Binder changes against a DUF2188 domain-containing protein

The target is a DUF2188 domain-containing protein from an unclassified Caballeronia.

Target sequence: MPESIEIKVERQSGGWVWAAVLHGASGGEPVVLRQSPEAFPTEDDARQDAELVVSALSGKSGQWVDESKE

Starting minibinder: NEAAEGGEARRRRRRRRIRRLLYAIEILLNLIRLKGGERDFRRLKRKHDRLVEKFRSGKVALEAIERMAEALLEESQAVVEALAAQ

Computed backbone of the complex, before any changes:
């Protein structure tokens, strides 16, 4: 089961966003599954929002989501 | 005033949680489609769209919306697991 969902936090021109990225799918190329619907003023704000979404995903399916650590 | 403030704050937290549940469902829907689950994707997408409409309409109690979102999330997770087992 090498597939995993990574949450990446990155800066864009409108602020900080997060994206859910699938790794280990066919072909090995990462695929963006979803980007945050809004930009946040700081990296910590975006990461906090992403962690709450990950918490929702991790209820019964936590094996699909990797922790994003820096 | 504390009780009134608590009620409004509770509703705000519930709306934020509902939005995040709906985002999580979208992530799983995209995963289901990528795994070739087109029939399951279409079925769950319709449920998700209707739930978003109910949430945005304001005509359905937030507690009910939250319960429906949790159920749809659980159903979507089960589909992902079933596809992974194939």
């Amino acid at each position: 089961m090498p597939e995993s969902i990574e949450i990446k936090v990155e800066r864009q021109s409108g602020g900080w966003v997060w994206a859910a990225v699938l790794h280990g799918a066919s072909g090995g190329e990462p695929v963006v599954l979803r980007q945050s619907p809004e930009a946040f003023p700081t990296e910590d704000d975006a990461r906090q929002d992403a962690e709450l979404v990950v918490s929702a995903l991790s209820g019964k399916s936590g094996q699909w989501v990797d922790e994003s650590k820096e | 005033n504390e009780a009134a403030e608590g009620g409004e704050a509770r509703r705000r937290r519930r709306r934020r949680r509902i939005r995040r549940l709906l985002y999580a469902i979208e992530i799983l829907l995209n995963l289901i489609r990528l795994k070739g689950g087109e029939r399951d994707f279409r079925r769950l997408k319709r449920k998700h769209d209707r739930l978003v409409e109910k949430f945005r309409s304001g005509k359905v109690a937030l507690e009910a919306i939250e319960r429906m979102a949790e159920a749809l999330l659980e159903e979507s997770q089960a589909v992902v697991e079933a596809l992974a087992a194939q």

Every structure and every effect on binding described here is predicted by computation, not measured.

1. What does E26N/N30R/A84L do to the starting binder, our first parent?

Result: The variant scores below the parent. The model cannot place it reliably on the target. In the parent's helix 1, E26 forms a salt bridge with target R34, and N30 hydrogen-bonds to the backbone of target L33; A84, in helix 3, has no lasting contact. Removing an acid and adding an arginine near R34 may be unfavorable, but the changes cannot be judged separately.

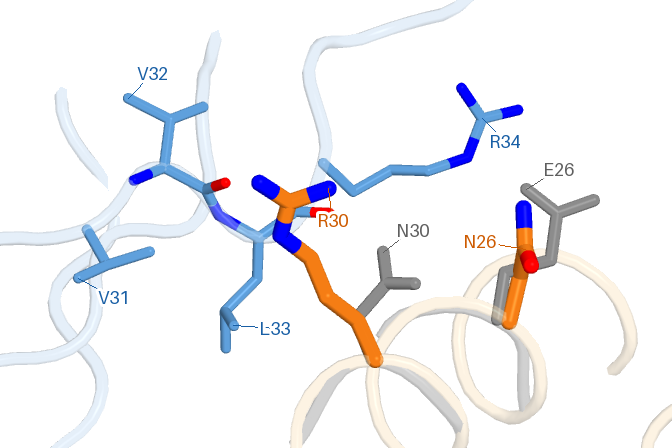
E26N and N30R laid onto the parent's pose near target V31, V32, L33 and R34, with old side chains gray, new ones orange and target residues blue. The close-ups each come from a single predicted structure, whose polar contacts are dashed; a bond that most other predictions lack is treated as absent in the text.

2. How does the binder respond to L31W in helix 1?

Result: Predicted affinity is essentially unchanged, and the parent stays. Binder L31 rests against L22 on a target strand. Tryptophan keeps that contact and reaches target I5, while binder Y23 picks up target W18. There seems to be room for a larger hydrophobic group, but no reward for it.

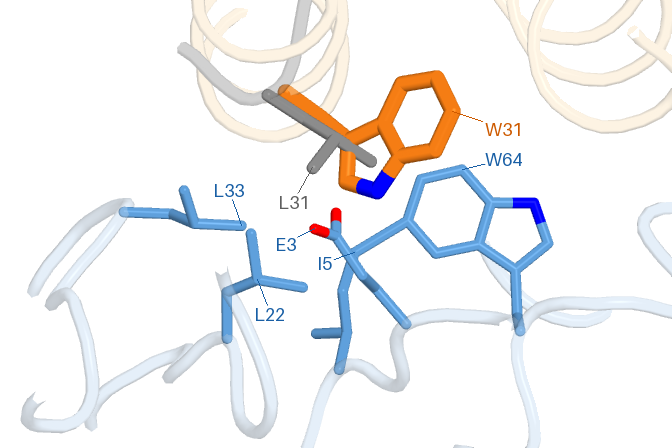
L31W with target E3, I5, L22, L33 and W64.

3. What happens with E26M alone?

Result: The calculation disfavors it. No dependable bound arrangement emerges. Methionine could lie along target R34 as the glutamate does, but cannot pair with its charge. This suggests that the parent, with no other salt bridge to R34, relies on this one.

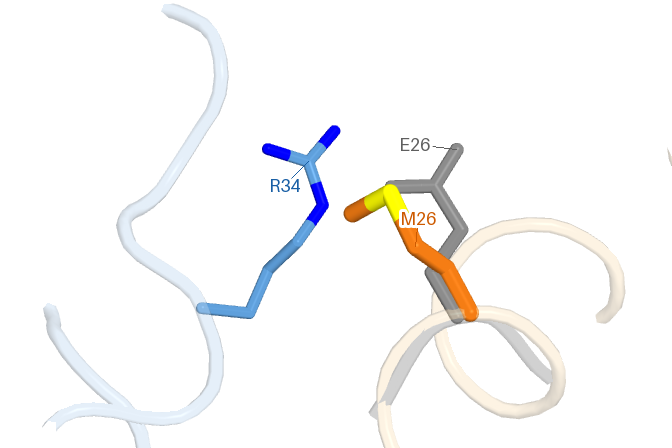
E26M laid onto the parent's pose beside target R34.

4. What comes of two aromatic side chains in helix 1, E26W/I27F?

Result: By the model, this variant is less likely to bind. Its position on the target is uncertain. Binder I27 normally sits amid target W18, A20, L33 and R34 on the strands and L57 on the helix. A rigid ring may fit that site poorly, although losing the salt bridge from binder E26 could be enough to explain the outcome.

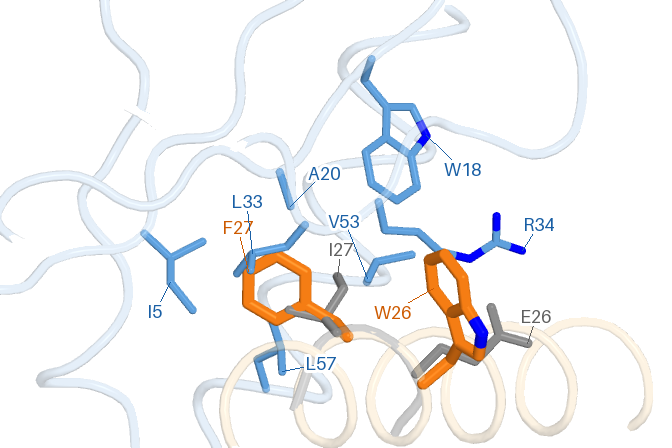
E26W and I27F laid onto the parent's pose among target W18, A20, L33, R34, V53 and L57.

5. What is the effect of shortening an acid in helix 3 with E74D?

Result: The variant scores level with the parent, which is kept. Binder E74 forms a salt bridge with target K60, and the shorter aspartate no longer holds on to the target. That bridge apparently contributes little.

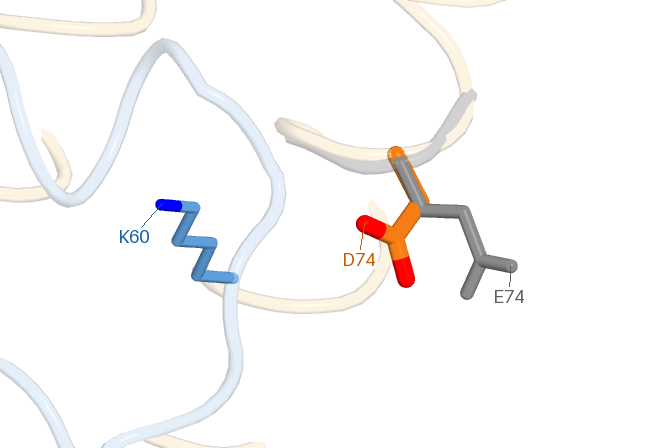
E74D with target K60.

6. How does R20L/I27Y fare?

Result: Predicted affinity falls. The model finds no convincing way to dock this variant. In helix 1, binder R20 pairs with target D49 and lies across L52 and V53 of the same target helix. Leucine gives up the polar interaction, while tyrosine brings a ring and a hydroxyl into the largely hydrophobic site of binder I27. Either could be responsible.

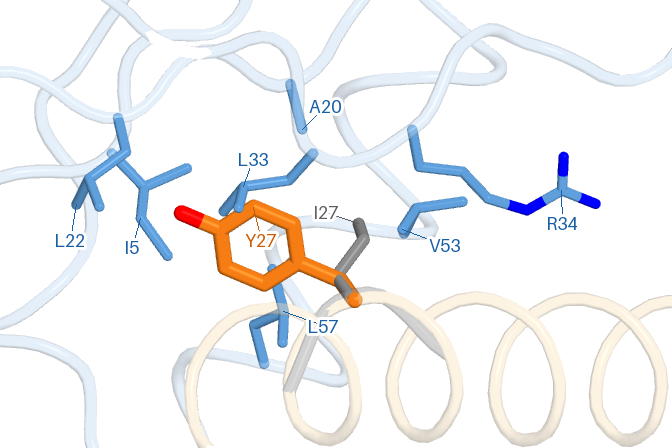
I27Y laid onto the parent's pose among target A20, L22, L33, R34, V53 and L57.

7. What does A24H do in helix 1?

Result: It scores below the parent. The predicted complex becomes unreliable. Binder A24 presses its methyl group against target L57, where the two helices meet. A larger side chain such as histidine probably keeps them from approaching as closely.

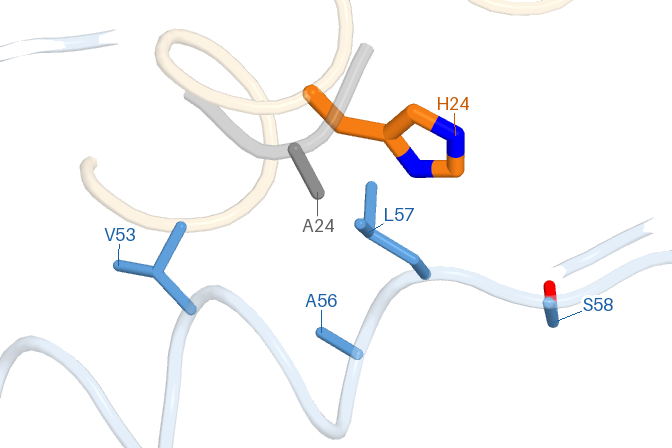
A24H with target V53, A56, L57 and S58.

8. How does the model treat R20D/A24L?

Result: This pair is disfavored by the calculation. It yields no trustworthy binding geometry. Aspartate at binder position 20 would face target D49 with a like charge where arginine made a salt bridge. Leucine at 24 is hydrophobic enough for target L57 but may be too big. Both explanations remain untested individually.

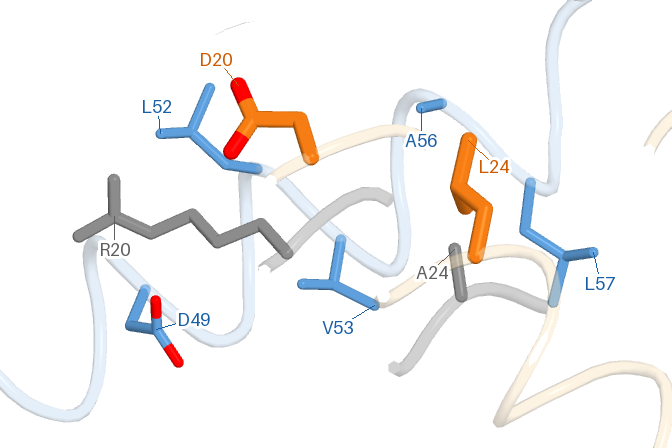
R20D and A24L with target D49, L52, V53, A56 and L57.

9. What follows from I27W/A84F?

Result: The binder is less likely to bind, by the model. Its placement is again unresolved. Since binder A84 makes no regular contact, the likelier cause is tryptophan crowding the space that I27 fills between the target's strands and L57. An effect of the new phenylalanine cannot be excluded.

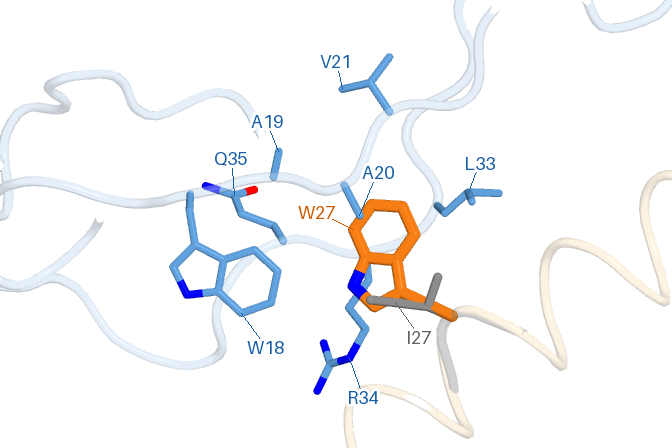
I27W laid onto the parent's pose near target W18, A20, L33 and R34.

10. What do two glutamines, R20Q/E81Q, bring?

Result: Predicted affinity rises, and this variant becomes the parent. Binder Q20 stays against target L52 but lacks the arginine's salt bridge to D49 and its contact with V53. Binder Y23 gains contacts with target W18 and R34. Position 81, in helix 3, stays clear of the target before and after. Helix 1 may settle better with the shorter, neutral side chain, though neither change is tested alone.

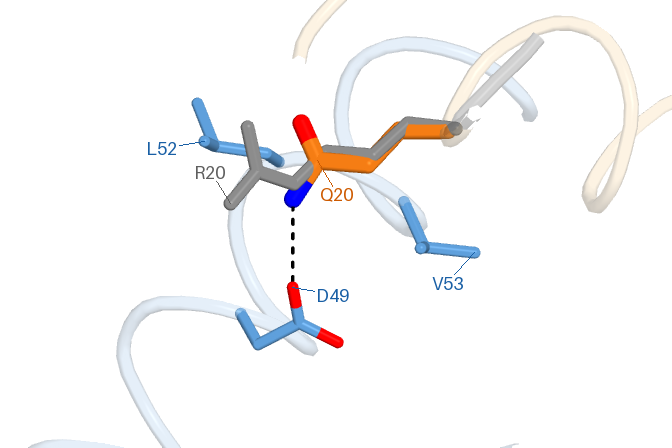
R20Q with target D49, L52 and V53.

11. What happens when Y23D replaces a ring with an acid in helix 1?

Result: The variant scores above the parent and takes its place. The tyrosine lay against target W18, R34 and P37. Aspartate keeps W18 and R34, trades P37 for V53, and forms a salt bridge with R34. Binder L34 also meets target V31. The new charge pair plausibly outweighs the aspartate's closeness to target D49, which is also negative.

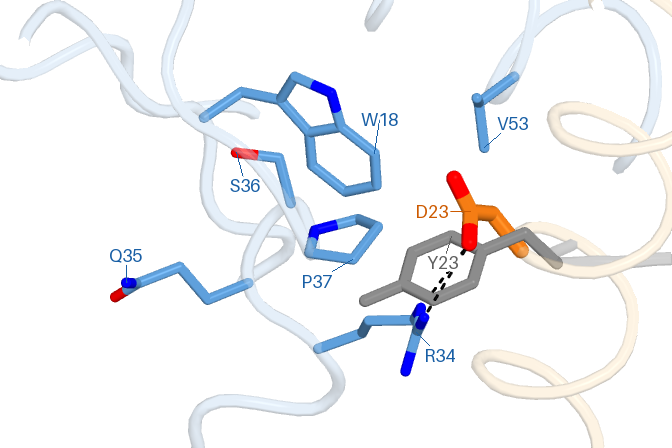
Y23D with target W18, R34, P37 and V53.

12. How does E5L/E63D/Q77R compare?

Result: The calculation favors it, so all three changes enter the parent. Binder positions 5 and 63 remain off the interface. In helix 3, Q77 hydrogen-bonded to the backbone of target A56 and L57. Arginine keeps the bond to A56 and extends along target S58 and W64, while binder A24 gains contact with A56. The longer reach at the end of the target helix is a likely contributor, but is not isolated.

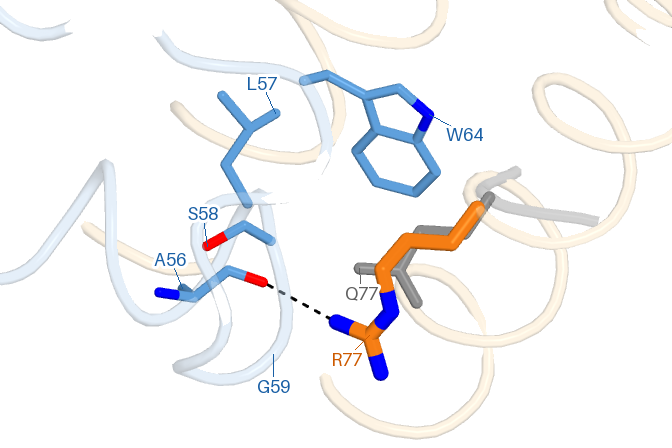
Q77R with target A56, L57, S58, G59 and W64.

13. What is the outcome of R19Y/D23L/L73F?

Result: Predicted affinity falls sharply. In helix 1, the parent's R19 forms salt bridges with target E38 and D49, whereas tyrosine only leans on P37. Leucine at binder 23 retains target W18, P37 and V53 but loses R34. In helix 3, F73 touches target A56 as leucine did, yet binder A24 parts from A56 and L57. Lost charge pairing and extra bulk at 73 may both matter.

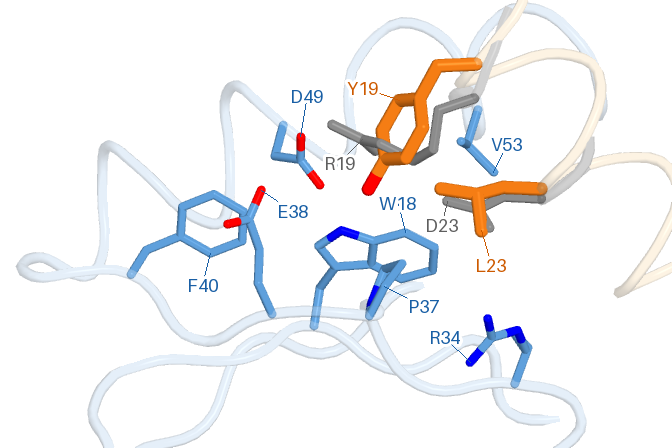
R19Y and D23L with target W18, R34, P37, E38, D49 and V53.

14. Where does Q20N/L73Y leave the design?

Result: It scores far below the parent. Binder Q20 by now hydrogen-bonds to target D49 and touches L52 and V53, and asparagine does the same. Y73 adds contact with target L57 and hydrogen bonds to the backbone of A56 and L57. Elsewhere, binder R77 loses its bond to A56, A24 loses A56, and D23 loses target W18. The ring may displace its neighbors, but the contacts do not clearly explain so large a drop.

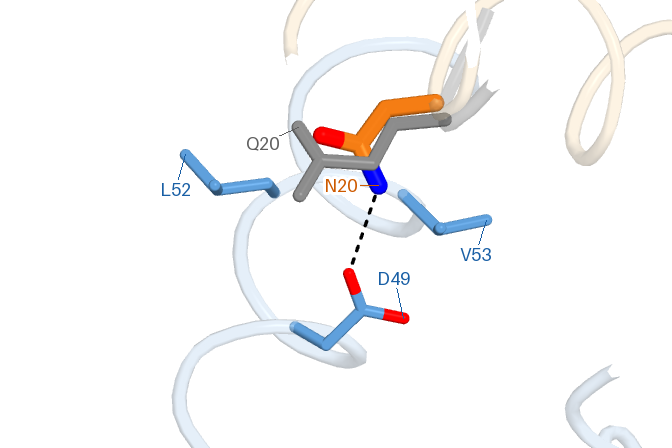
Q20N with target D49, L52 and V53.

15. What does N30I/L73V do?

Result: The model finds this variant more likely to bind, and it becomes the parent. Isoleucine at binder 30 gives up the backbone hydrogen bond to target L33 but keeps a hydrophobic contact with that residue. V73 only grazes target A56. The binder shifts: its R19 reaches target P37, D23 leaves W18, and A24 eases away from A56 and L57. A nonpolar partner may suit L33 better, though this pair alone cannot show it.

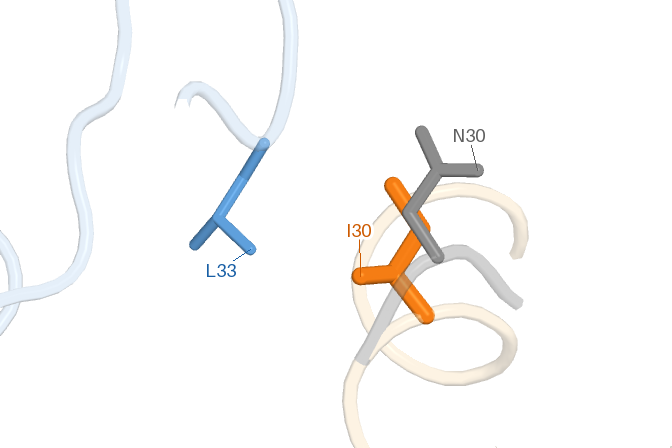
N30I with target L33.

16. How does E26W behave on its own in this parent?

Result: Predicted affinity holds about steady, and the parent is retained. Tryptophan lies against target R34 in place of the salt bridge. Binder A24 and L31 gain target L57 and L33 respectively, while binder R19 loses its bridge to E38. Earlier variants lacking E26 all scored below their parent. The difference may be that binder D23 now offers R34 another acid.

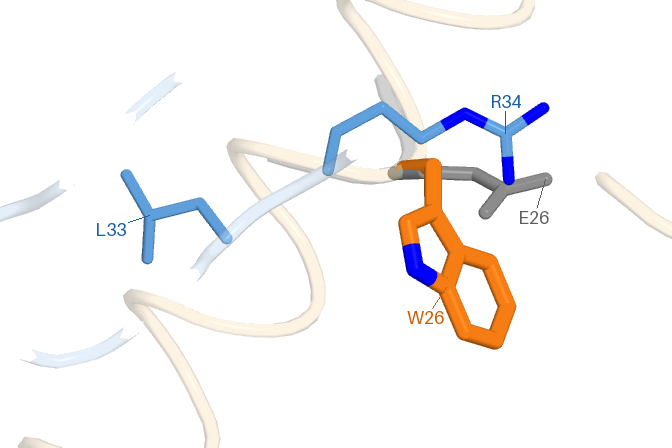
E26W with target L33 and R34.

17. What happens when I30N restores the starting residue?

Result: The reversal is disfavored by the calculation, so isoleucine stays. Asparagine recovers the hydrogen bond to the backbone of target L33 but gives up the side-chain packing. Binder A24 and L31 gain target L57 and L33, and binder R19 loses P37. This single change supports the isoleucine itself, probably because covering L33 is worth more here than the hydrogen bond.

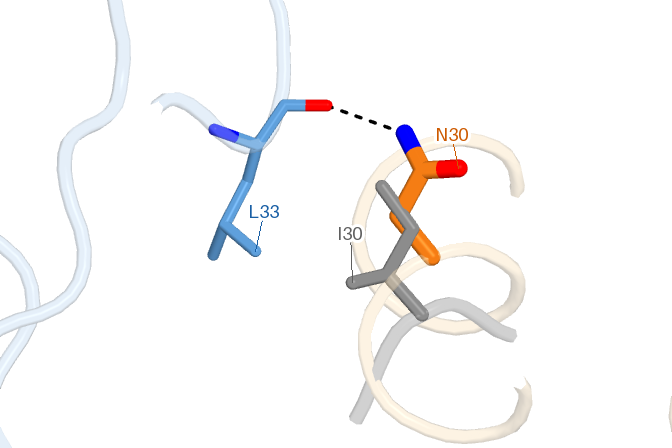
I30N with target L33.

18. What does E74D do in the present parent?

Result: The calculation shows no real preference, and E74 remains. This binder glutamate now just brushes target G59 in a loop, and aspartate has no persistent contact. As in trial 5, the length of this acid seems unimportant.

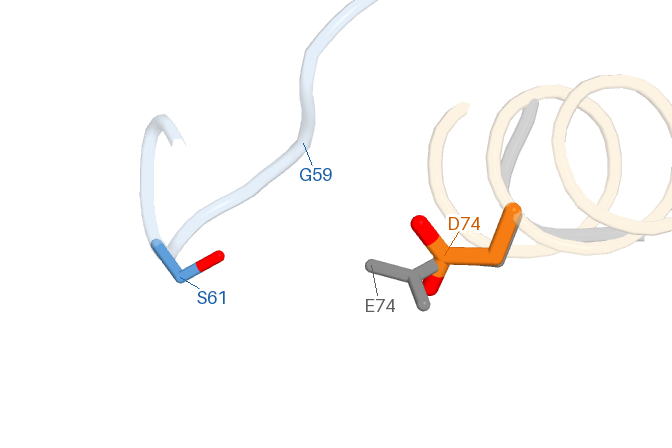
E74D with target G59 and S61.

19. What is the effect of R14N/A24W/I27V, all in helix 1?

Result: By the model, the variant is much less likely to bind. No credible complex is found. Binder R14 has no stable target partner, but A24 sits just off target V53, A56 and L57, a gap probably too narrow for tryptophan. Valine at binder 27 would also offer less surface to target L33, R34 and L57. Crowding at 24 fits trials 7 and 8, though it is not isolated here.

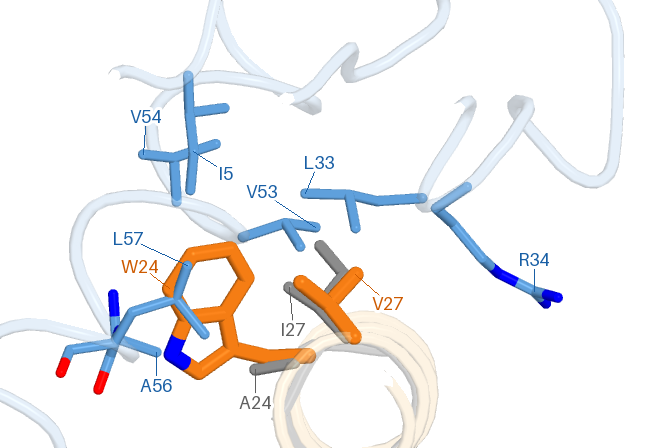
A24W and I27V laid onto the parent's pose among target L33, R34, V53, A56 and L57.

The best design is the one from trial 15, carrying E5L/R20Q/Y23D/N30I/E63D/L73V/Q77R/E81Q. It scores far above the starting binder, and its interface is predicted with confidence.

Final sequence: NEAALGGEARRRRRRRRIRQLLDAIEILLILIRLKGGERDFRRLKRKHDRLVEKFRSGKVALDAIERMAEALVEESRAVVQALAAQ

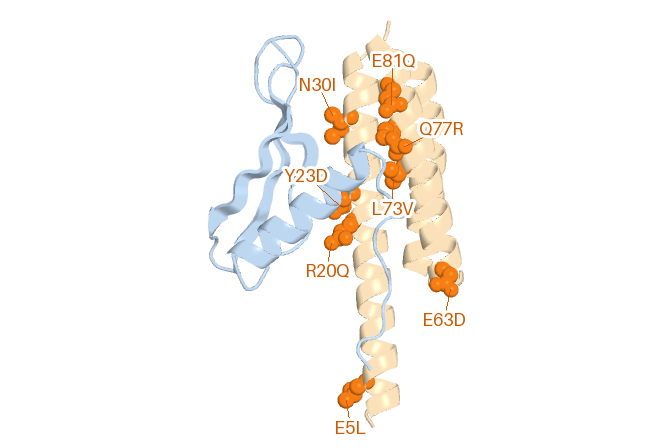
The final complex, with the target pale blue, the binder pale orange and side chains that differ from the start as orange spheres.

What does this target want from a binder? The predictions favor a helix with an aliphatic face against the target's strands and helix. Binder I27 contacts target L33, R34 and L57, with binder L28 on L57, I30 on L33 and L31 on L22. Isoleucine is preferred to asparagine at 30, and position 31 also tolerates tryptophan. Binder 24 is best left as alanine.

Around that face, the predictions favor complementary polar groups. Binder D23 and E26 both pair with target R34; aspartate is preferred to tyrosine at 23, and in the final design 26 can take tryptophan. Binder R19 pairs with target E38 and D49, and K35 with target E3. Binder Q20 hydrogen-bonds to target D49 while covering L52 and V53, and R17 rests on target W64. From helix 3, R77 lies along target L57, S58 and G59, V73 stays compact, and either acid serves at 74.

The calculations argue against enlarging binder 24 or leaving target R34 without an acidic partner. Aromatic rings at binder 27 or 73 and aspartate at 20 also look best avoided, though these were tried only alongside other changes.